# Mutating a nanobody against a DUF2795 domain-containing protein

The target was a DUF2795 domain-containing protein from Actinoplanes.

Target sequence: MNFGDMSFHGGIQNFGGQNTNTQNNYAAPGDQVRGLLTAIRDEHPDPSYADREIAAIRGEIADGTPEARGHVQSRLRQLAASAGSTRTVVEAAAAIGAIVAGHWPL

Starting nanobody, numbered sequentially along the chain: EVQLVESGGGLVQPGGSLRLSCVGSGRSFRLYEMGWYRQAPGQEPEFLARISLGGSTNYADSVKGRFTISRDLAKSTVYLQMDYLKPEDTAVYYCNANSVLRGREAWGQGTQVTVSS

The predicted pose of the binder on its target:
């Protein structure tokens, strides 16, 4: 996520590529993952399957070991693969995967 | 890509209230972290409020207690409730969307808020 280089057509001046206020920091990785899992639950074409996988993912997140991280990533791939044409699920799974790759344990 | 349109700005007396709306269009609106910023003439842009994907909120100290960010995912809309407005709140207010996956931002075109006695 790159917030520091702001360029747009609204009249705001370019920030120059750095965070100028600590209040601008993104939400904690765990909070972001929670919202993304909710998006998957709400939109996955197989609700019973998604519920089971999300419960398993939450358990692995609580476990927090390097092995659990791998299990989360594997389950996210399975959720994405089973999403059919539902892009919200695919994108949410990819986002969680990126977050847990860079922020583990959560 | 998400596109954002702000509305709700206007002229208000000190002590008054306004509610800004920011309607998002495009796919996967709920996958964006949403925020509000403002910029007064000759000043650096200022962060005001942010709402995370999980619904957690964060505020700049300058507006904490007076401004409230909220969202309605069904309407793809984020709001900024601004209470007890002061002349120093006069600025163009912008909403912002950030995708955690793609590092991409979207900005609205802004809405003017003028607080004048």
């Amino acid at each position: 996520m790159n917030f520091g280089d702001m360029s747009f057509h609204g009249g705001i001046q370019n920030f120059g590529g750095q965070n100028t206020n600590t209040q601008n920091n993104y939400a904690a990785p765990g909070d972001q993952v929670r919202g993304l899992l909710t998006a998957i639950r709400d939109e996955h074409p197989d609700p019973s399957y998604a519920d089971r996988e999300i419960a398993a993912i939450r358990g692995e997140i609580a476990d927090g070991t390097p092995e659990a991280r791998g299990h989360v990533q594997s389950r996210l791939r399975q959720l994405a693969a089973s999403a059919g044409s539902t892009r919200t699920v695919v994108e949410a799974a990819a986002a969680i995967g990126a977050i847990v790759a860079g922020h583990w344990p959560l | 890509e998400v596109q954002l349109v702000e509305s709700g700005g206007g002229l208000v007396q000190p002590g008054g209230s306004l509610r800004l709306s920011c309607v998002g269009s495009g796919r996967s609106f709920r996958l964006y972290e949403m925020g509000w910023y403002r910029q007064a003439p000759g000043q650096e842009p200022e962060f005001l409020a942010r709402i995370s994907l999980g619904g957690s909120t964060n505020y700049a100290d300058s507006v904490k207690g007076r401004f409230t960010i909220s969202r309605d995912l069904a309407k793809s809309t984020v709001y900024l409730q601004m209470d007890y407005l002061k002349p120093e709140d006069t600025a163009v207010y912008y909403c912002n969307a950030n995708s955690v996956l793609r590092g991409r931002e979207a900005w609205g075109q802004g809405t003017q808020v003028t607080v004048s006695s």

All structures and binding outcomes here were predicted by computer, not measured.

## 1. E33L and L53Q

With E33L in CDR1 and L53Q in CDR2, the binder's predicted affinity rose. E33 had only grazed the target, whereas leucine rested against target A27. Q53 kept the old leucine's contact with target L36, added G35 and Q32, and hydrogen-bonded to Q32.

The binder shifted, bringing its L31 onto target L36 and V100 onto A95, although S52 lost a hydrogen bond to target D31. Shedding a poorly used charge or adding an amide could each have helped. Both mutations were carried forward.

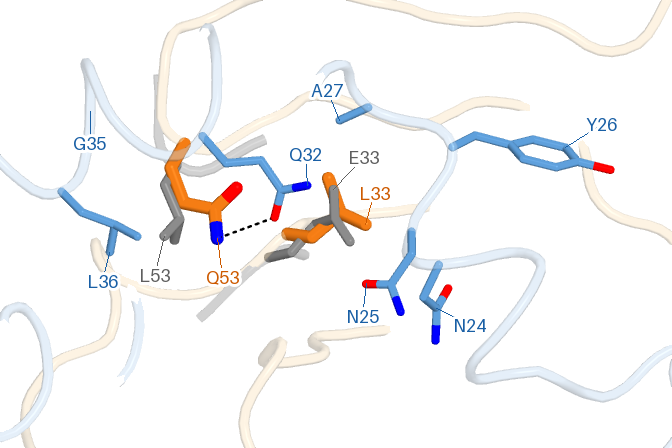
E33L and L53Q, with old side chains gray, new ones orange, and target residues, including A27, Q32 and L36, blue. The close-ups each come from a single predicted structure, whose polar contacts are dashed; the text counts only contacts that most of the models share.

## 2. L31I and L33V

For the L31I and L33V variant, the modelled interface bound far worse. Binder L31 had nestled among target L36, T88, E91 and A92, and L33 against A27. The variant could not be placed reliably, so its contacts were unknown. Branching nearer the backbone may have spoiled the fit at 31, or valine may have been too short at 33.

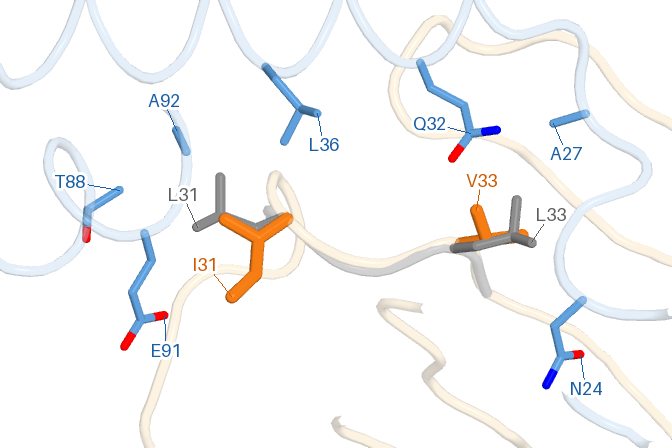
L31I and L33V laid onto the earlier pose, with target A27, L36, T88, E91 and A92.

## 3. G54K

The G54K variant showed greatly reduced predicted binding. In CDR2, G54 had formed a backbone-to-backbone hydrogen bond with target D31. With lysine, no dependable binding arrangement emerged, suggesting that a long, charged side chain did not suit so close an approach.

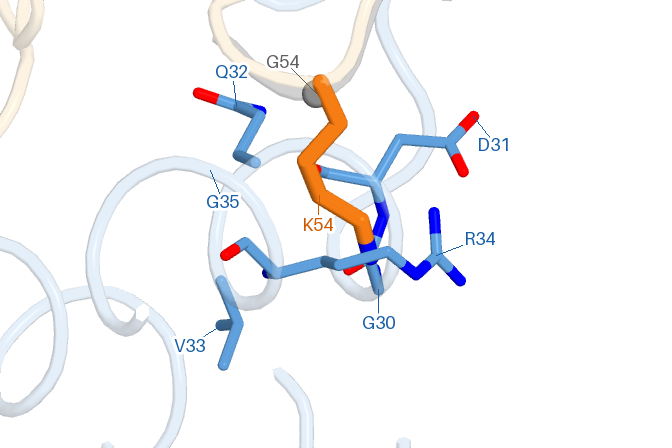
G54K superimposed on the earlier pose, near target D31, Q32 and R34.

## 4. L31S and Q53S

The binder carrying L31S and Q53S was predicted to engage the target far less strongly than the best design so far. Its position became uncertain. Serine was probably too small to replace either leucine's nonpolar surface against target L36 and A92 or glutamine's reach to target Q32.

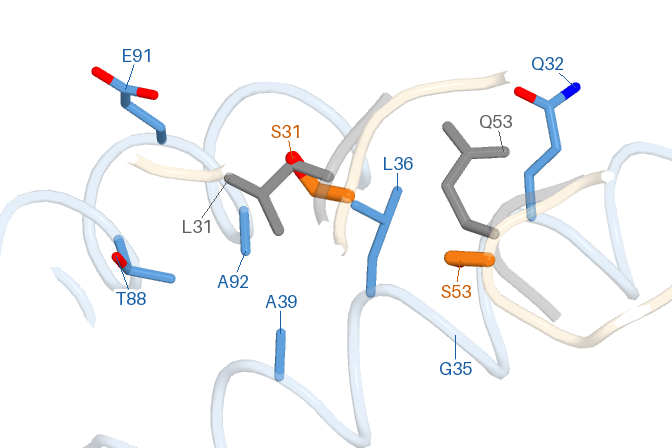
L31S and Q53S laid onto the earlier pose, with target Q32, L36, T88 and A92.

## 5. Q53F and N98L

When the binder carried Q53F and, in CDR3, N98L, its computed affinity fell sharply. No trustworthy complex resulted. Phenylalanine could not supply Q53's hydrogen bond to target Q32, and leucine removed a polar amide that had lain against target N24. Either change could have been responsible.

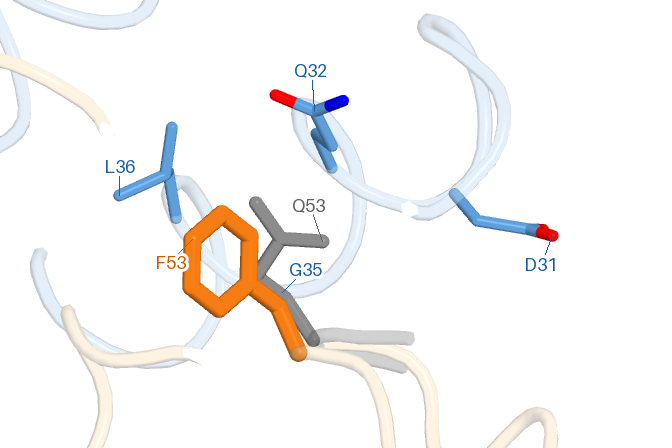
Q53F beside target D31, Q32, G35 and L36.

## 6. L33I

With L33I alone, the interface was predicted to bind better. Isoleucine retained the contact with target A27 and also reached Q32. As the binder resettled, its Y94 met target F15 and its V100 met A98. Because leucine and isoleucine are equal in size, the benefit probably came from shape. This became the best design so far.

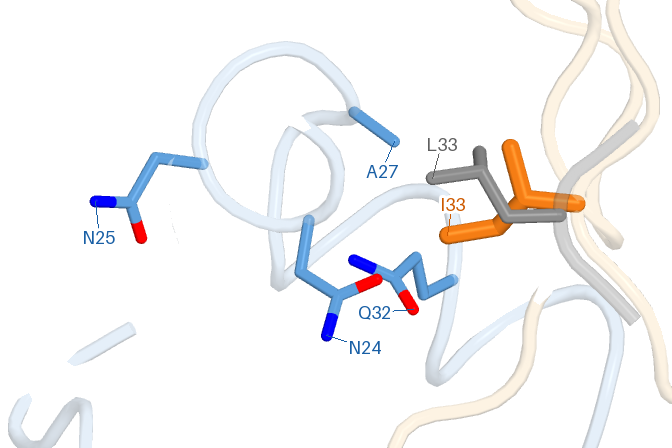
L33I beside target N24, N25, A27 and Q32.

## 7. R30I and L31F

The R30I and L31F variant showed much weaker modelled binding. In CDR1, R30 had formed salt bridges with target D42 and E43, which isoleucine cannot make. Phenylalanine may also have crowded the site that binder L31 had filled. Without a reliable placement, both explanations remained tentative.

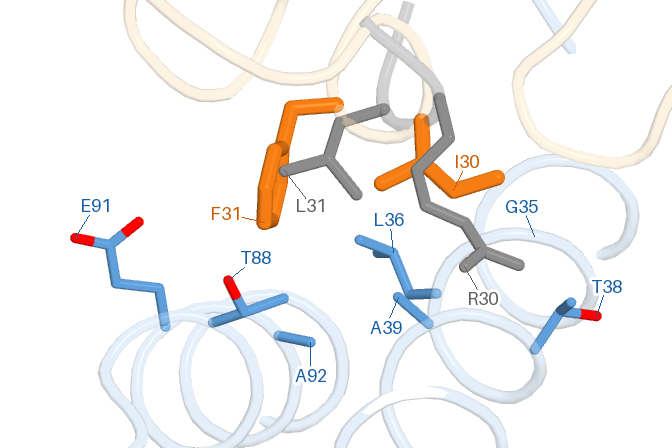
R30I and L31F with target L36, A39, T88, E91 and A92.

## 8. V100F and R104K

With V100F and R104K in CDR3, the binder was expected to hold the target far less strongly than the best design so far. F100 kept valine's contacts with target A98 and I99 but lost A95. R104 had formed a salt bridge with target E91, whereas lysine, despite its matching charge, found no lasting partner.

The binder also moved, losing Q53's hydrogen bond to target Q32 and Y94's contact with target F15. Changes in one loop had thus disturbed contacts well beyond it.

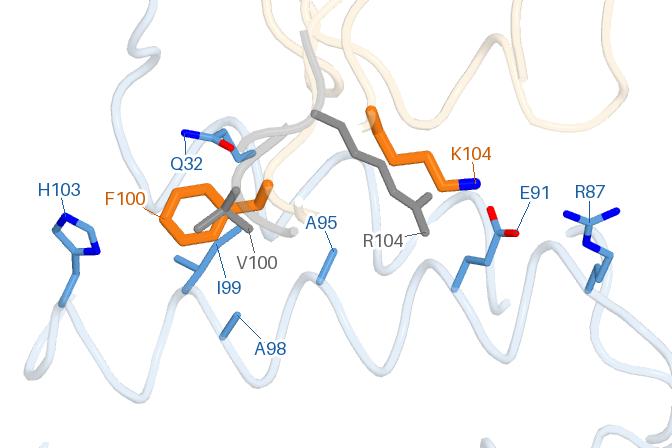
V100F and R104K with target E91, A95, A98 and I99.

## 9. G54S and N98K

Once the binder carried G54S and N98K, its predicted affinity increased. S54 hydrogen-bonded to target D31, as glycine's backbone had. N98 had by then no stable contact, and lysine only brushed target T22 and N25.

The binder adjusted, bringing its I33 onto target Y26 and Y37 onto N25, while V100 left target A98. A small polar serine plausibly fitted where lysine had not, but the two mutations' contributions could not be separated. Both were kept.

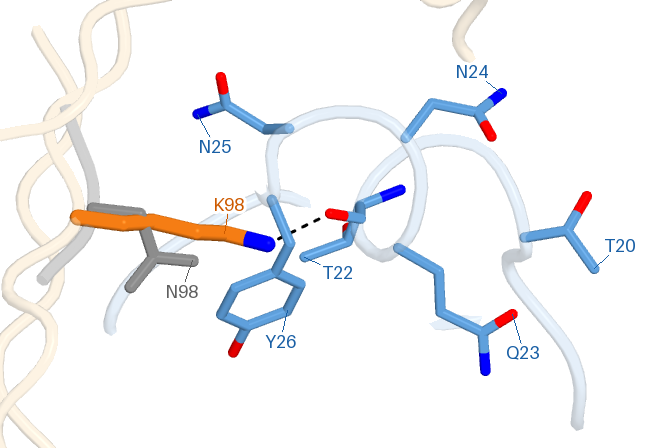
N98K near target T22, N24 and N25.

## 10. R30Y and G35Y

For the R30Y and G35Y variant, the computed interface bound far worse. Its geometry was unresolved. Tyrosine at 30 removed the charge that had paired with target D42 and E43. Binder G35, also in CDR1, had lightly touched target N25 and may have offered no room for a ring.

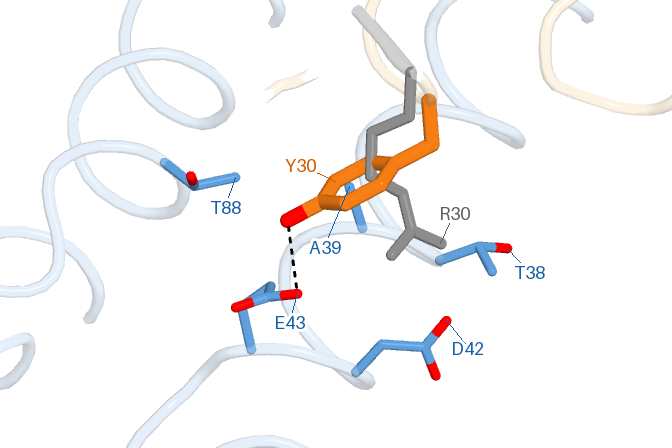
R30Y with target A39, D42, E43 and T88.

## 11. R30K and Q53S

The R30K and Q53S variant showed a large drop in predicted binding. It had no convincing placement. Lysine preserved the charge facing target D42 and E43, but lacked arginine's broad hydrogen-bonding group. Q53S, also present in design 4, might instead have explained the loss by falling short of target Q32 and L36.

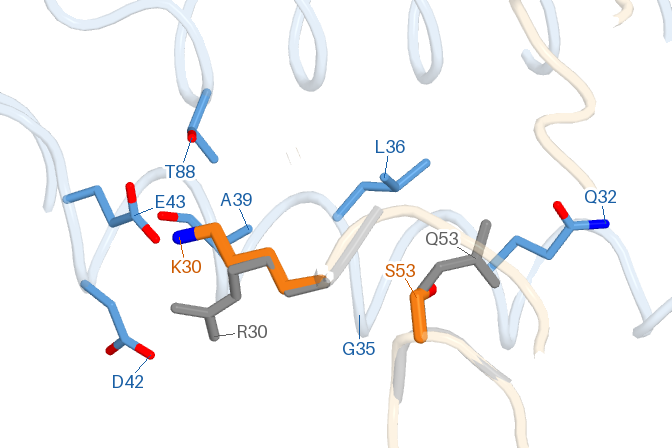
R30K and Q53S overlaid on the earlier pose, with target Q32, L36, D42 and E43.

## 12. R30S and M34Y

The R30S and M34Y binder was modelled as engaging the target less strongly than the best design so far. Serine lost the salt bridges and only skimmed target A39, E43 and T88. In CDR1, M34 had scarcely reached target N25, and tyrosine made no consistent contact. The binder shifted, and its I33 left target Y26. The missing salt bridges were a likely cause, though not an isolated one.

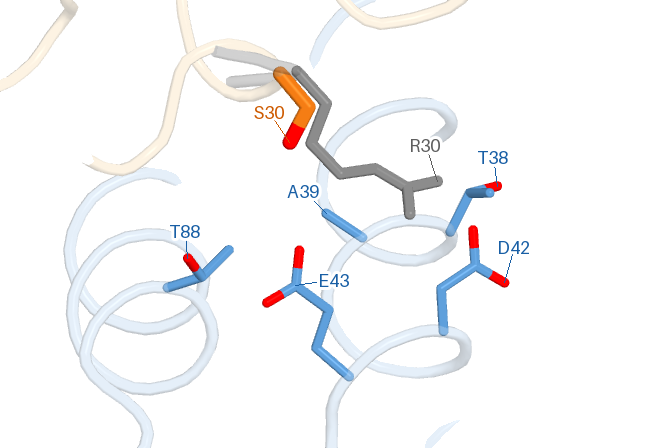
R30S with target A39, D42, E43 and T88.

## 13. R50H and S54D

With R50H and S54D in CDR2, predicted affinity fell. Histidine still lay against target N25 and Y26 and added A27, but the hydrogen bond moved from Y26's backbone to N25's. D54 gained a salt bridge with target R34, yet replaced serine's hydrogen bond to target D31 with a close pairing of negative charges.

Binder S52 also lost its bond to D31, and I33 traded target Y26 for A27. The disruption around D31 may have outweighed the new salt bridge.

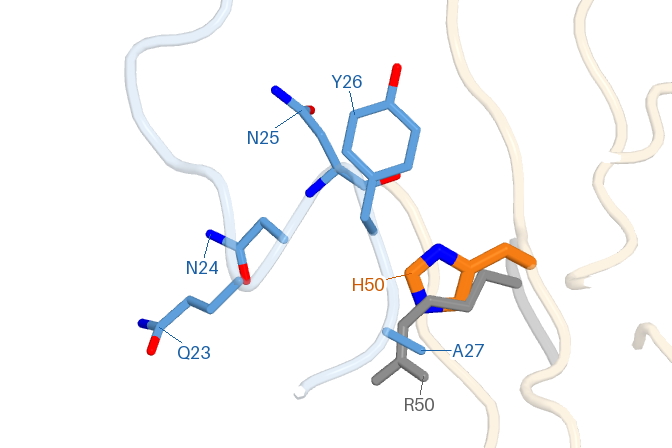
R50H beside target N25, Y26 and A27.

## 14. R27E

For the R27E variant, the modelled interface bound about as well as before. This CDR1 mutation turned a like-charge encounter with target R87 into a salt bridge. However, the binder shifted, losing I33's contact with target Y26 and S56's hydrogen bond to target D31. The gain and losses may have cancelled, and R27 was retained.

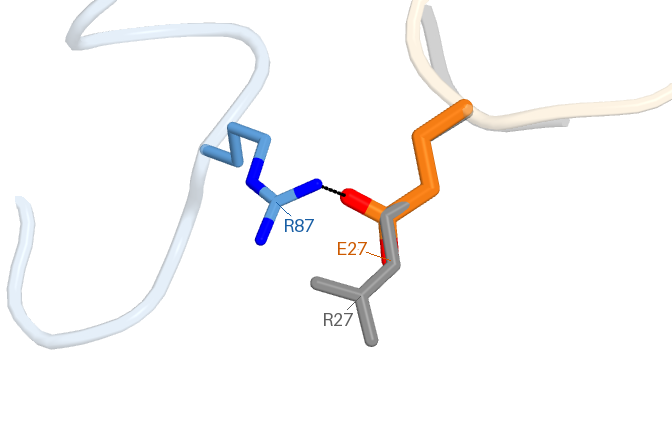
R27E beside target R87.

## 15. G35S and Q53E

The G35S and Q53E variant showed sharply reduced computed binding. No reliable complex was found. Glutamate resembles glutamine in shape, but would have placed a charge against target G35 and L36 and removed a hydrogen-bond donor near Q32. Serine at binder position 35 may also have crowded target N25.

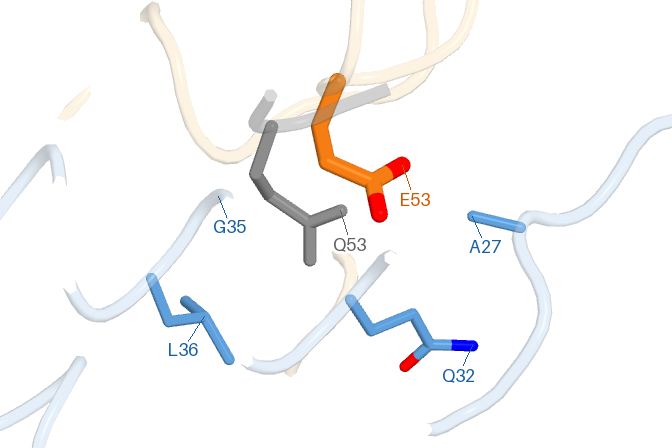
Q53E with target A27, Q32, G35 and L36.

## 16. I33L and N96Y

With I33L and N96Y, the binder was predicted to engage the target much less strongly than the best design so far. Leucine kept target Y26 but exchanged Q32 for A27. In CDR3, tyrosine hydrogen-bonded to target N25, as asparagine had.

The binder nevertheless moved, losing S28's hydrogen bond to target E91, L31's contact with target L36 and R50's with target N25. Reversing design 6 probably cost something, and tyrosine's bulk may have added to it.

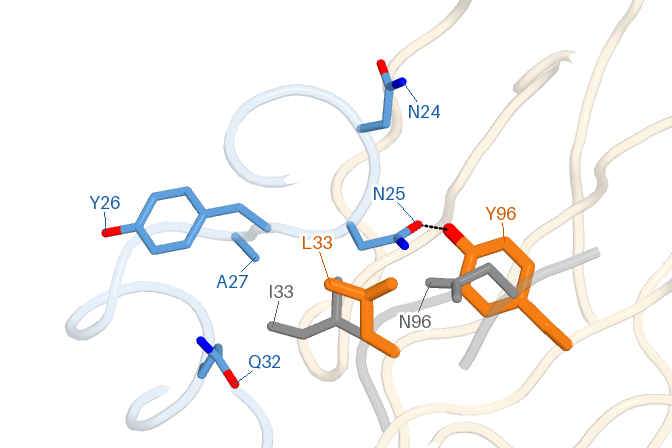
I33L and N96Y with target N25, Y26, A27 and Q32.

## The final design

Design 9 was the best overall, carrying E33I, L53Q, G54S and N98K relative to the start. Its predicted binding was far better than the starting nanobody's, and its interface was modelled with confidence.

Final sequence: EVQLVESGGGLVQPGGSLRLSCVGSGRSFRLYIMGWYRQAPGQEPEFLARISQSGSTNYADSVKGRFTISRDLAKSTVYLQMDYLKPEDTAVYYCNAKSVLRGREAWGQGTQVTVSS

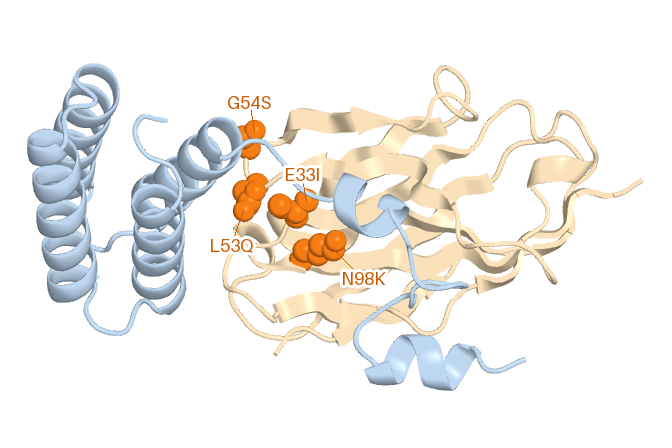
The final complex, with the target pale blue, the binder pale orange and the side chains changed from the start as orange spheres.

## What this target wants from a binder

The predictions favored medium-sized nonpolar side chains in CDR1: leucine at 31, among target L36, T88, E91 and A92, and isoleucine at 33, against target Y26 and Q32. Beside them, arginine at 30 paired with target D42 and E43. Every design replacing R30 or L31 fared worse, although each carried a second mutation. Only isoleucine at 33 had its benefit isolated.

In CDR2, they favored neutral hydrogen-bonding groups: glutamine at 53 for target Q32, and serines at 52, 54 and 56 around target D31. Binder R50 bonded to the backbone of target Y26, N96 to target N25, and S28 to target E91. In CDR3, aliphatic V100 and L101 covered target A95, with V100 also reaching I99.

The predictions disfavored lysine at 54 and, less certainly because the mutations came in pairs, acids at 53 or 54, serine at 53, and aromatic replacements at 30, 31, 35, 53, 96 or 100. An added salt bridge did not by itself ensure better predicted binding, so each new contact had to be weighed against those lost elsewhere.